The surface this nanobody covers is a patch on a LytTR family transcriptional regulator from Bacteroidota, or possibly one domain of it: a stretch of β-strand with its flanking loops, and a helix near the C-terminus. All structures here are computed, and every effect on binding is judged from those models rather than measured.

Target sequence: MLADILYIVGLKDYVVIHTQQQKLITAMNLKTIHQKIDLDTFLRVSKSYIVNTNPITSFDNHTVYINENNIPMGEVYRNDFIAKYSDGILNL

Starting nanobody: QVQLQESGGGLVQAGDSLRLSCAASGRISSFKTMGWFRQAPGKEREFVAASSFTPRVRDSVKGRFTISRNNAKNTVYLQMNSLKPEDTAVYYCVASDLYTRFSGNPSSRTYYWGQGTQVTVSS

Modelled complex:
């Protein structure tokens, strides 16, 4: 289920999908899986990471926190993330 | 060291208004999120309001309570209108150096808490 996804890590030839229960591996790149998900709750935060914004507990200018996971946020991605995520904070 | 100093609490009658203030001092001069929790006797501490990029209040007080900030003074305010006896509680200021929704875990080590100010609303 997409709702179980916490974040997605892009590696050279595949992605690792981190869910609440397990890791799933599939042969595609980060751009492709982002397009296949096609949900505005999934945001790219660096060259290597897509996060599900629903389980985010907090963030600072450099890191998104999902439970005990520290997800690095690239400077190029920061402004878009903040704009899209802060709109979602109002719609609880 | 970081200190949060609440003020503005007191005894009022139902229908009255109060404005709570919380000034932050110490080595952290700018918090990313500031807000308010409250705790009634025998109940768990509950979220009331938070302000980061935009204000957010719990649904049960929406329209009556308003949160605002003065970043130059590192101060957060809670305007409480149309007070009801069920609003009686100790109100705690909370701050974080992270952007956060202040989840239901008030004991996170990244949160700074004030001492609390009593608000009592008589019928």
């Amino acid at each position: 289920m997409l709702a179980d996804i916490l974040y997605i890590v892009g590696l050279k030839d595949y992605v690792v999908i981190h869910t609440q229960q397990q890791k799933l591996i599939t042969a595609m790149n980060l751009k492709t899986i982002h397009q296949k998900i096609d949900l505005d709750t999934f945001l790219r935060v660096s060259k290597s990471y897509i996060v599900n914004t629903n389980p985010i507990t907090s963030f600072d200018n450099h890191t998104v926190y999902i439970n005990e996971n520290n997800i690095p946020m690239g400077e190029v991605y920061r402004n878009d993330f903040i704009a899209k995520y802060s709109d979602g904070i109002l719609n609880l | 060291q970081v200190q949060l100093q609440e003020s503005g609490g007191g005894l009022v009658q139902a229908g009255d208004s109060l404005r709570l203030s919380c000034a932050a001092s110490g080595r952290i001069s700018s918090f990313k999120t500031m807000g308010w929790f409250r705790q009634a006797p025998g109940k768990e501490r509950e979220f009331v309001a938070a302000s980061s990029f935009t204000p957010r209040v719990r649904d049960s007080v929406k329209g009556r309570f308003t949160i605002s900030r003065n970043n130059a003074k590192n101060t957060v305010y809670l305007q409480m209108n149309s007070l009801k006896p069920e609003d009686t509680a100790v109100y705690y200021c909370v701050a974080s150096d992270l952007y956060t929704r202040f989840s239901g875990n008030p004991s996170s080590r990244t949160y700074y808490w004030g001492q609390g100010t009593q608000v009592t609303v008589s019928s």

Numbering runs sequentially along each chain and follows no antibody scheme. The starting nanobody has no reliable predicted pose, and it serves as the first working design.

## Mutant 1: Y99→S

With Y99→S in the binder's CDR3, predicted binding weakens. A large aromatic ring gives way to a small hydroxyl side chain, leaving less surface to bury. Neither version docks convincingly, so no particular contact can be blamed, and Y99 stays.

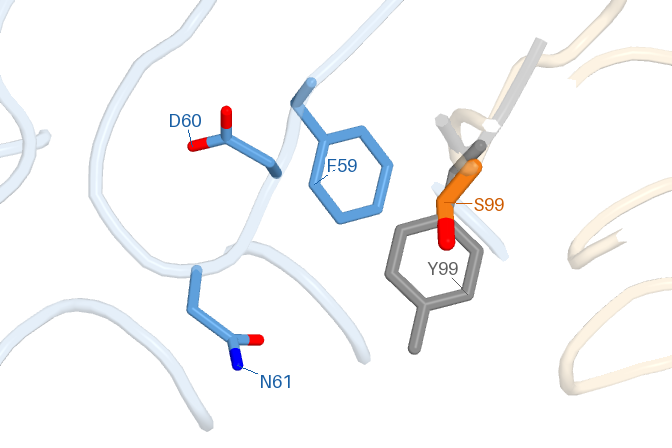
Y99→S near target F59, D60 and N61, with the old side chain gray, the new one orange and target residues blue. Only one of the repeated predictions is pictured each time, with dashes for its possible hydrogen bonds; some don't hold up in repeat predictions, and the text doesn't count them.

## Mutant 2: K32→R, L98→W, T100→W

Introduce K32→R in CDR1 with L98→W and T100→W in CDR3, and what you get is a predicted decline in binding. The first keeps a positive charge, while the others add two bulky rings. The pose remains uncertain, so contacts offer no explanation.

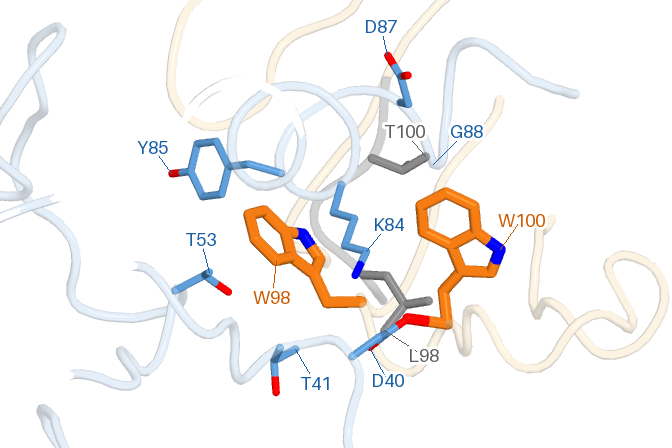
L98→W and T100→W, with the old binder laid onto the new pose, near target residues including T53, K84, Y85 and D87.

## Mutant 3: L98→I, Y99→F, T100→D

Modelling L98→I, Y99→F and T100→D together suggests poorer binding to the target. This stretch of CDR3 gains a β-branch, loses the tyrosine hydroxyl and picks up a negative charge. With no trustworthy pose, any of them could be responsible.

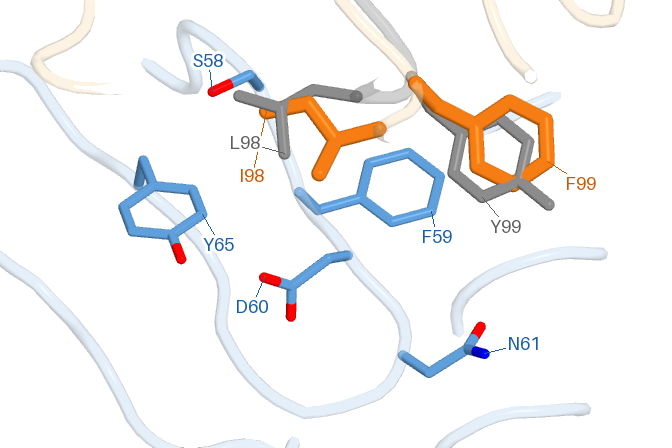
L98→I and Y99→F near target S58, F59, D60, N61 and Y65.

## Mutant 4: Y99→I, R101→D

After Y99→I and R101→D, the binder is expected to lose affinity relative to the working design. CDR3 gives up an aromatic ring and has one charge reversed. The placement is still unresolved, and the two effects can't be separated.

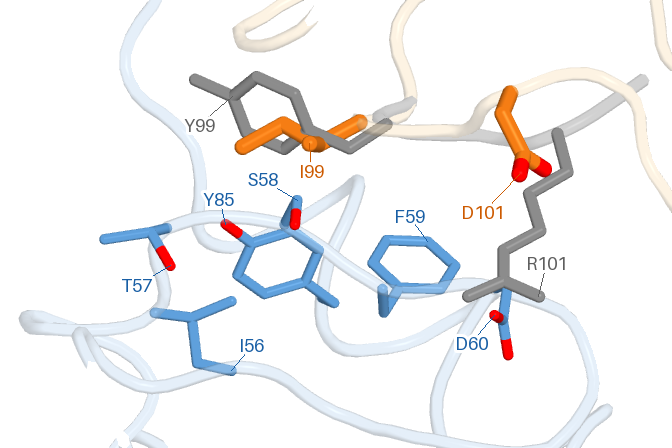
Y99→I and R101→D, with the old binder laid onto the new pose, near target I56 through D60 and Y85.

## Mutant 5: Y99→W

After Y99→W, the binder is predicted to hold the target about as tightly as the working design does. Tryptophan preserves the large aromatic surface that serine removed, which may be why it is tolerated. It doesn't settle the pose, and the starting sequence remains the working design.

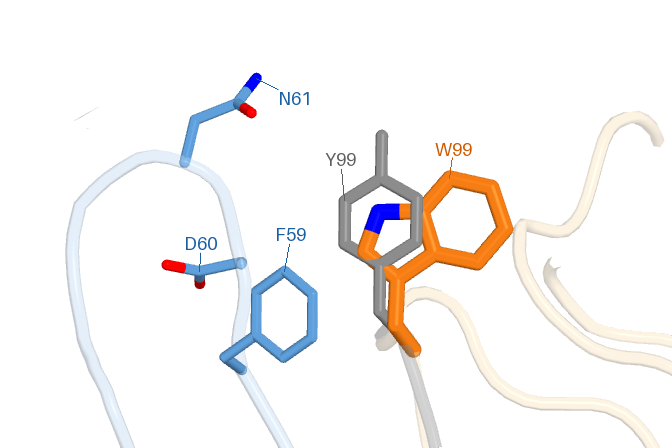
Y99→W beside target F59, D60 and N61.

## Mutant 6: P55→T, S108→P

Benchmarked against the working design, the mutant with P55→T in CDR2 and S108→P in CDR3 ranks higher for predicted binding. Neither new residue makes a consistent contact with the target, yet the binder now has a pose whose contacts can be read. Proline restricts the backbone, so removing one and adding another may change how the loops sit. Both edits are carried forward, though their separate contributions are unclear.

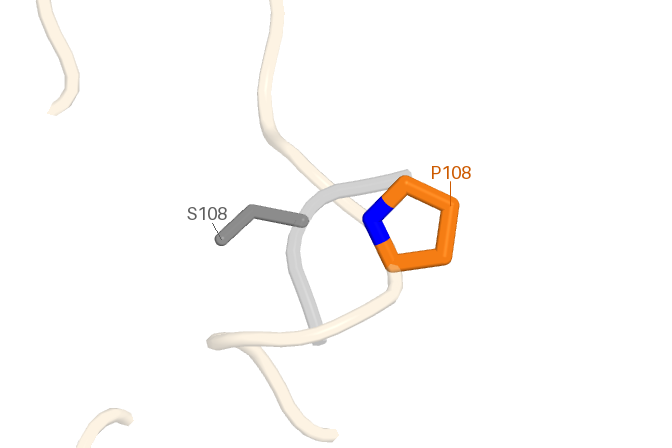
S108→P, with no target residue close enough to be drawn.

## Mutant 7: L98→R

With L98→R in CDR3, predicted binding improves. The leucine lay against S58, D60 and Y65 on the target's strands. Arginine gives up D60, keeps the other two and adds a hydrogen bond to S58.

This spot seems to suit a long side chain whose stem packs while its polar tip bonds. No salt bridge to D60 appears, tempting as it is to assume one. R98 joins the working design.

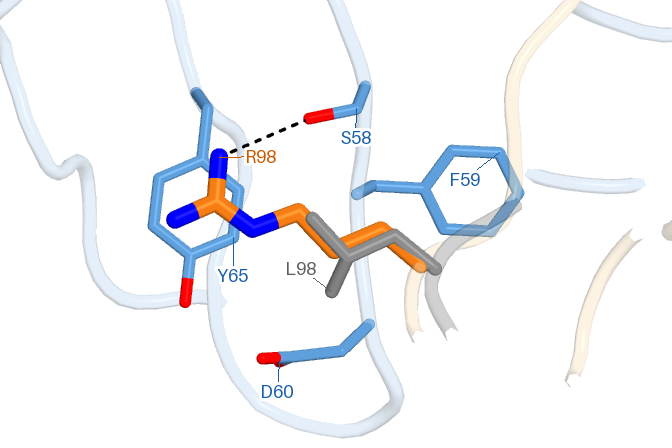
L98→R among target S58, F59, D60 and Y65.

## Mutant 8: Y99→W

Introduce Y99→W on this newer background and the prediction is no real shift in binding. Both residues rest on target F59 and form a backbone-to-backbone hydrogen bond with it. The larger indole also reaches target D60 and N61, but binder R56 loses its contact with target I89. The gain and loss may offset each other, and the working design keeps tyrosine.

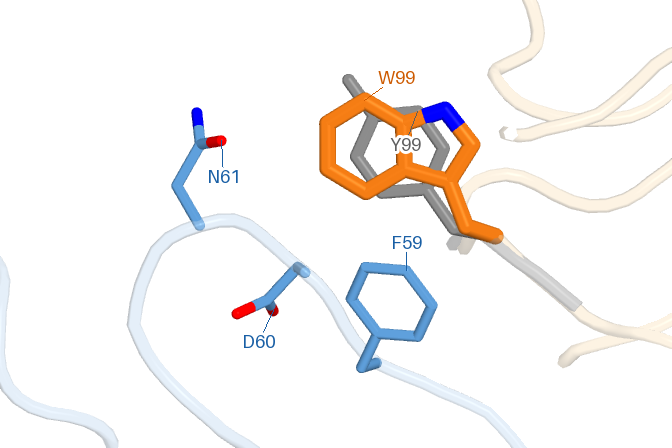
Y99→W next to target F59, D60 and N61.

## Mutant 9: F53→L

Modelling F53→L in CDR2 points to poorer binding. The phenylalanine spans the target's strand and helix, contacting F59, Y85, S86 and I89. Leucine keeps only F59 from that set and picks up I82 as the pose shifts.

Binder R56 also comes off target I89, and binder R101 loses its hydrogen bond to the backbone of target Y85. Hydrophobicity alone seems insufficient here: the broad, flat ring probably sets the binder's position. F53 stays.

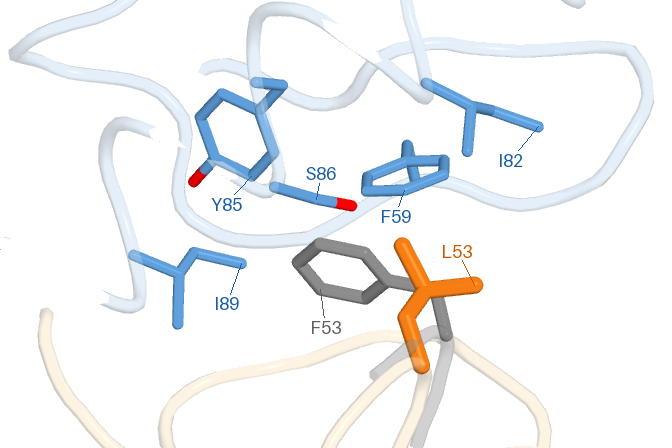
F53→L among target F59, I82, Y85, S86 and I89.

## Mutant 10: R56→L

After R56→L in CDR2, the binder is expected to gain affinity over the working design. Arginine leaned on target I89, whereas leucine only grazes it. Binder R101 also loses its packing on target Y85 and its hydrogen bond to that residue's backbone.

The contacts don't explain the gain. One possibility is that an uncharged side chain is easier to accommodate beside a hydrophobic part of the helix. L56 is carried forward.

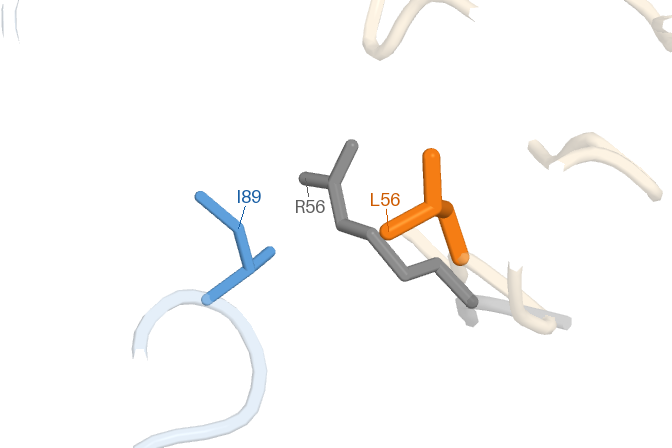
R56→L beside target I89.

## Mutant 11: F53→I, R101→I

After F53→I and R101→I, the modelled binder holds the target more loosely than the working design does. I53 retains target F59, Y85 and S86 but misses I89. R101 had hydrogen-bonded to target Y85 and the N54 backbone while resting on I89. I101 instead contacts I56, T57, Y85 and L92, with a backbone-to-backbone hydrogen bond to T57.

The pose shifts, binder L56 meets target L92, and binder T100 loses its bond to the T57 backbone. The new hydrophobic contacts apparently don't repay what is lost, though neither edit can be singled out. Both are dropped.

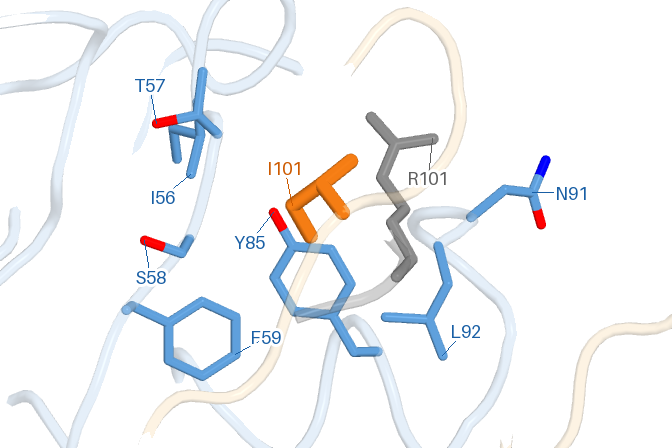
R101→I amid target I56 through F59, Y85, N91 and L92.

## Mutant 12: Y99→N, R101→W, S103→A

Set against the working design, the CDR3 mutant with Y99→N, R101→W and S103→A ranks far lower for predicted binding, and no dependable pose remains. It removes the ring that lay on target F59 and the arginine that bonded to N54 and Y85. S103 only brushed target I56 and T57, so the other two edits are the likelier causes, but that is an inference.

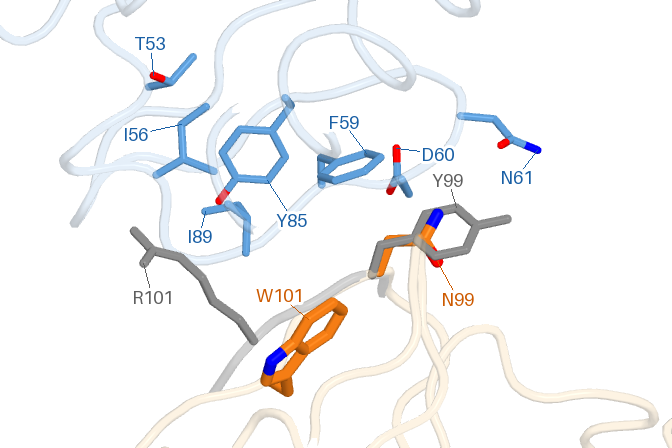
Y99→N and R101→W, with the mutant laid onto the earlier design's pose, near target residues including F59, Y85 and I89.

## Mutant 13: T54→V, Y99→W, P108→S

With T54→V, Y99→W and P108→S, predicted binding improves. In CDR2, threonine hardly reached target S86 and L90, while valine packs against both. Valine has nearly the same shape with a methyl in place of the hydroxyl, a sensible match for a neighbouring leucine.

W99 keeps the backbone bond and packing at target F59 and adds D60 and N61. Position 108 returns to serine, still without a lasting contact, and binder K32 comes off target D60. Since Y99→W alone was neutral earlier, valine is a plausible contributor, but nothing isolates it. All three edits enter the working design.

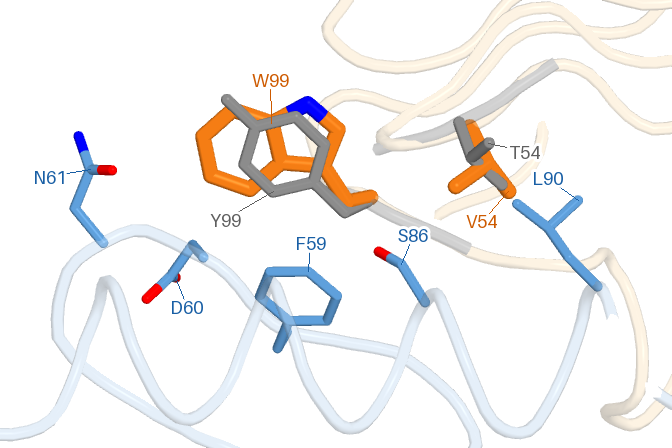
T54→V and Y99→W with target F59, D60, N61, S86 and L90.

## Mutant 14: V54→F

Introduce V54→F and you get a steep decline in predicted binding. Phenylalanine leaves target S86 and L90 and lands on I89. Its neighbour on the binder, F53, loses target Y85 and I89 and picks up I82, while binder R101 loses its hydrogen bond to Y85. The ring appears too bulky for valine's place, disturbing the contacts around it. V54 stays.

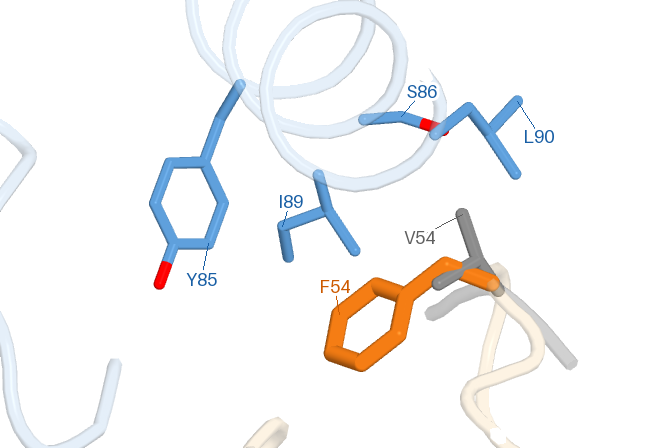
V54→F beside target Y85, S86, I89 and L90.

## Mutant 15: W99→M

Modelling W99→M suggests poorer binding to the target. Methionine preserves the backbone hydrogen bond and the packing at target F59, but doesn't reach D60 or N61. A slim, flexible chain probably covers this surface less well than a broad, rigid ring.

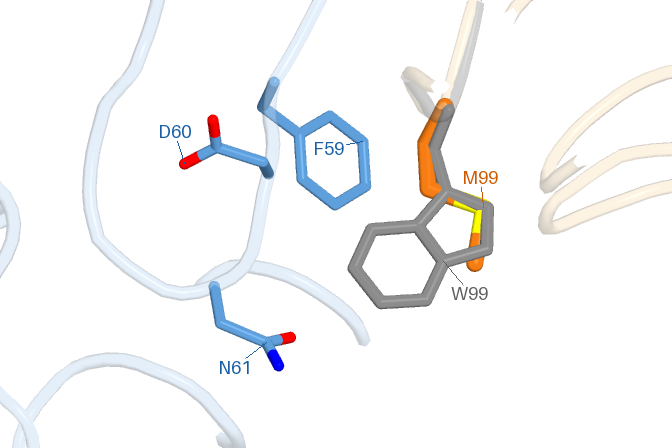
W99→M near target F59, D60 and N61.

## Mutant 16: W99→H

After W99→H, the binder is expected to lose affinity relative to the working design. Histidine likewise keeps both interactions with target F59 and loses D60 and N61. Tyrosine also lacked those two contacts yet matched tryptophan earlier, so their loss may not be the whole story. A large aromatic face seems a better explanation, histidine's ring being small and polar. W99 stays.

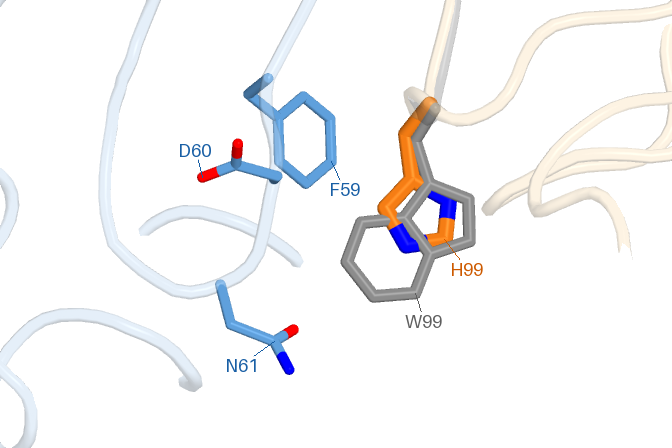
W99→H against target F59, D60 and N61.

## Mutant 17: L56→W, R101→I, S103→D

After L56→W, R101→I and S103→D, the binder is predicted to hold on far more loosely than the working design does. W56 loses leucine's faint contact with target I89. I101 still rests on I89 but can't supply arginine's hydrogen bond to Y85. D103 skims target T57, where serine had skimmed I56 as well.

The lost hydrogen bond is a reasonable suspect, although the added bulk and negative charge could also matter. None of the three is kept.

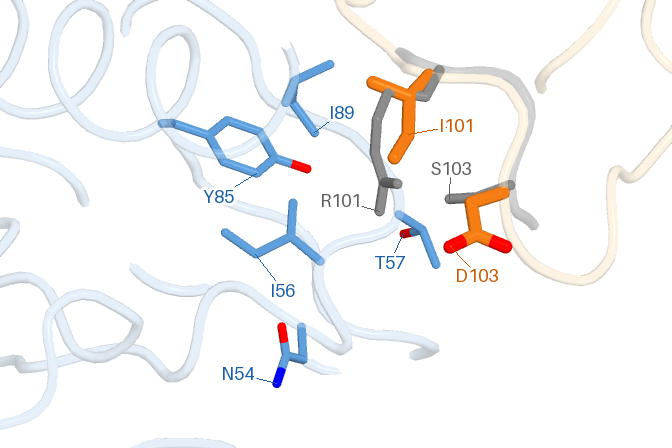
R101→I and S103→D near target N54, I56, T57, Y85 and I89.

## Mutant 18: V54→L

Compared with the working design, the V54→L mutant ranks about equally for predicted binding. Leucine keeps target S86 and L90 and adds I89, with no evident benefit. The site seems to have room for a somewhat larger aliphatic group, even though phenylalanine fared badly. The working design keeps valine.

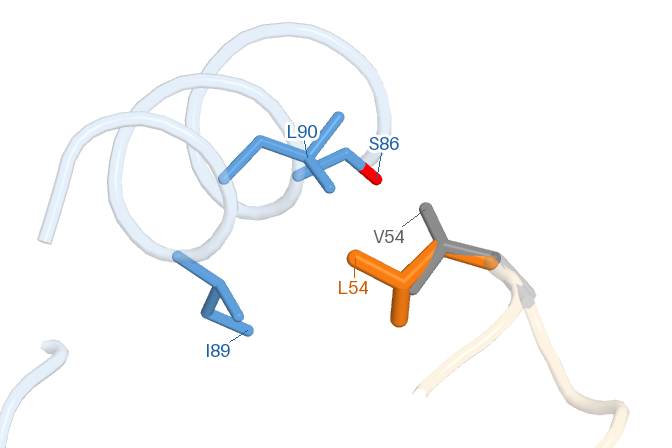
V54→L alongside target S86, I89 and L90.

## Mutant 19: R98→P, R101→W

With R98→P and R101→W, predicted binding weakens sharply and the pose becomes unreliable. The pair removes the arginine that bonded to target S58 and lay on Y65, along with the one that bonded to Y85 and lay on I89. Proline may also distort CDR3 right beside the backbone bond to target F59. The blame can't be divided, and both arginines stay.

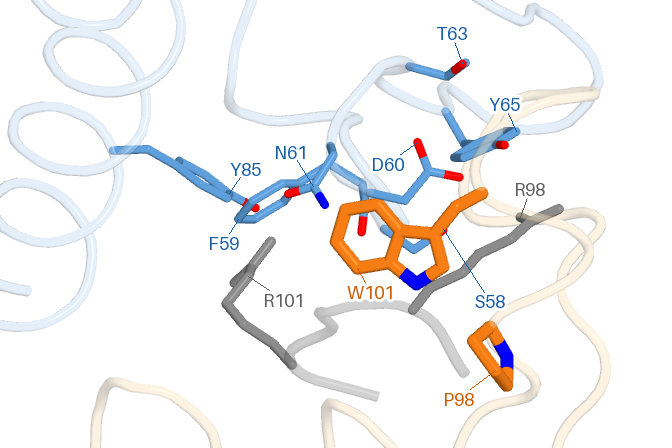
R98→P and R101→W, with the mutant laid onto the earlier design's pose, near target residues including S58, Y65 and Y85.

## What this target wants from a binder

The best design overall is mutant 13, which carries T54→V, P55→T, R56→L, L98→R and Y99→W relative to the start. It ranks far above the starting nanobody for predicted binding, and its modelled interface is confident.

Final nanobody: QVQLQESGGGLVQAGDSLRLSCAASGRISSFKTMGWFRQAPGKEREFVAASSFVTLVRDSVKGRFTISRNNAKNTVYLQMNSLKPEDTAVYYCVASDRWTRFSGNPSSRTYYWGQGTQVTVSS

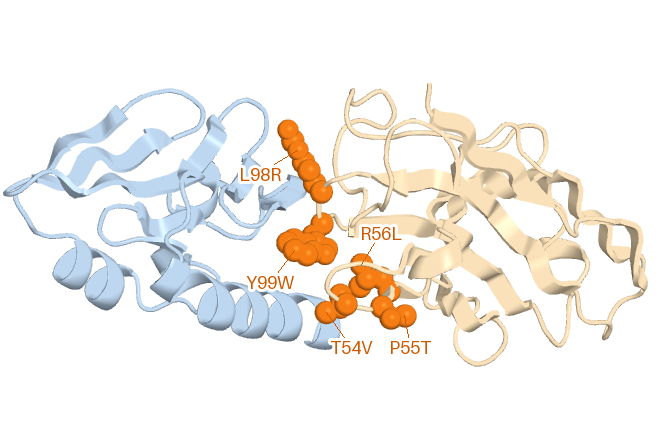
The whole final complex, with the target pale blue, the binder pale orange and the side chains that differ from the start as orange spheres.

Along the target's strand, the predictions favor a CDR3 that combines backbone hydrogen bonds with side-chain packing. Binder 98 suits arginine, which bonds to target S58 and rests on Y65. Binder 99 suits a large aromatic, tryptophan or tyrosine, lying on F59 and pairing with its backbone. Binder T100 bonds to the T57 backbone and packs against S58, though it was never varied alone.

At the helix, the predictions favor hydrophobic side chains of the appropriate size. Binder F53 bridges target F59 to Y85, S86 and I89, and binder 54 takes valine or leucine against S86 and L90. At the margin, leucine does better than arginine at binder 56. Binder R101 bonds to target Y85 and lies on I89; every mutant replacing it ranks lower, although each carries other edits too.

The models argue against swapping the ring at 53 for an aliphatic chain, putting phenylalanine at 54, using a smaller side chain such as serine, methionine or histidine at 99, and, less certainly, giving up the arginine at 101.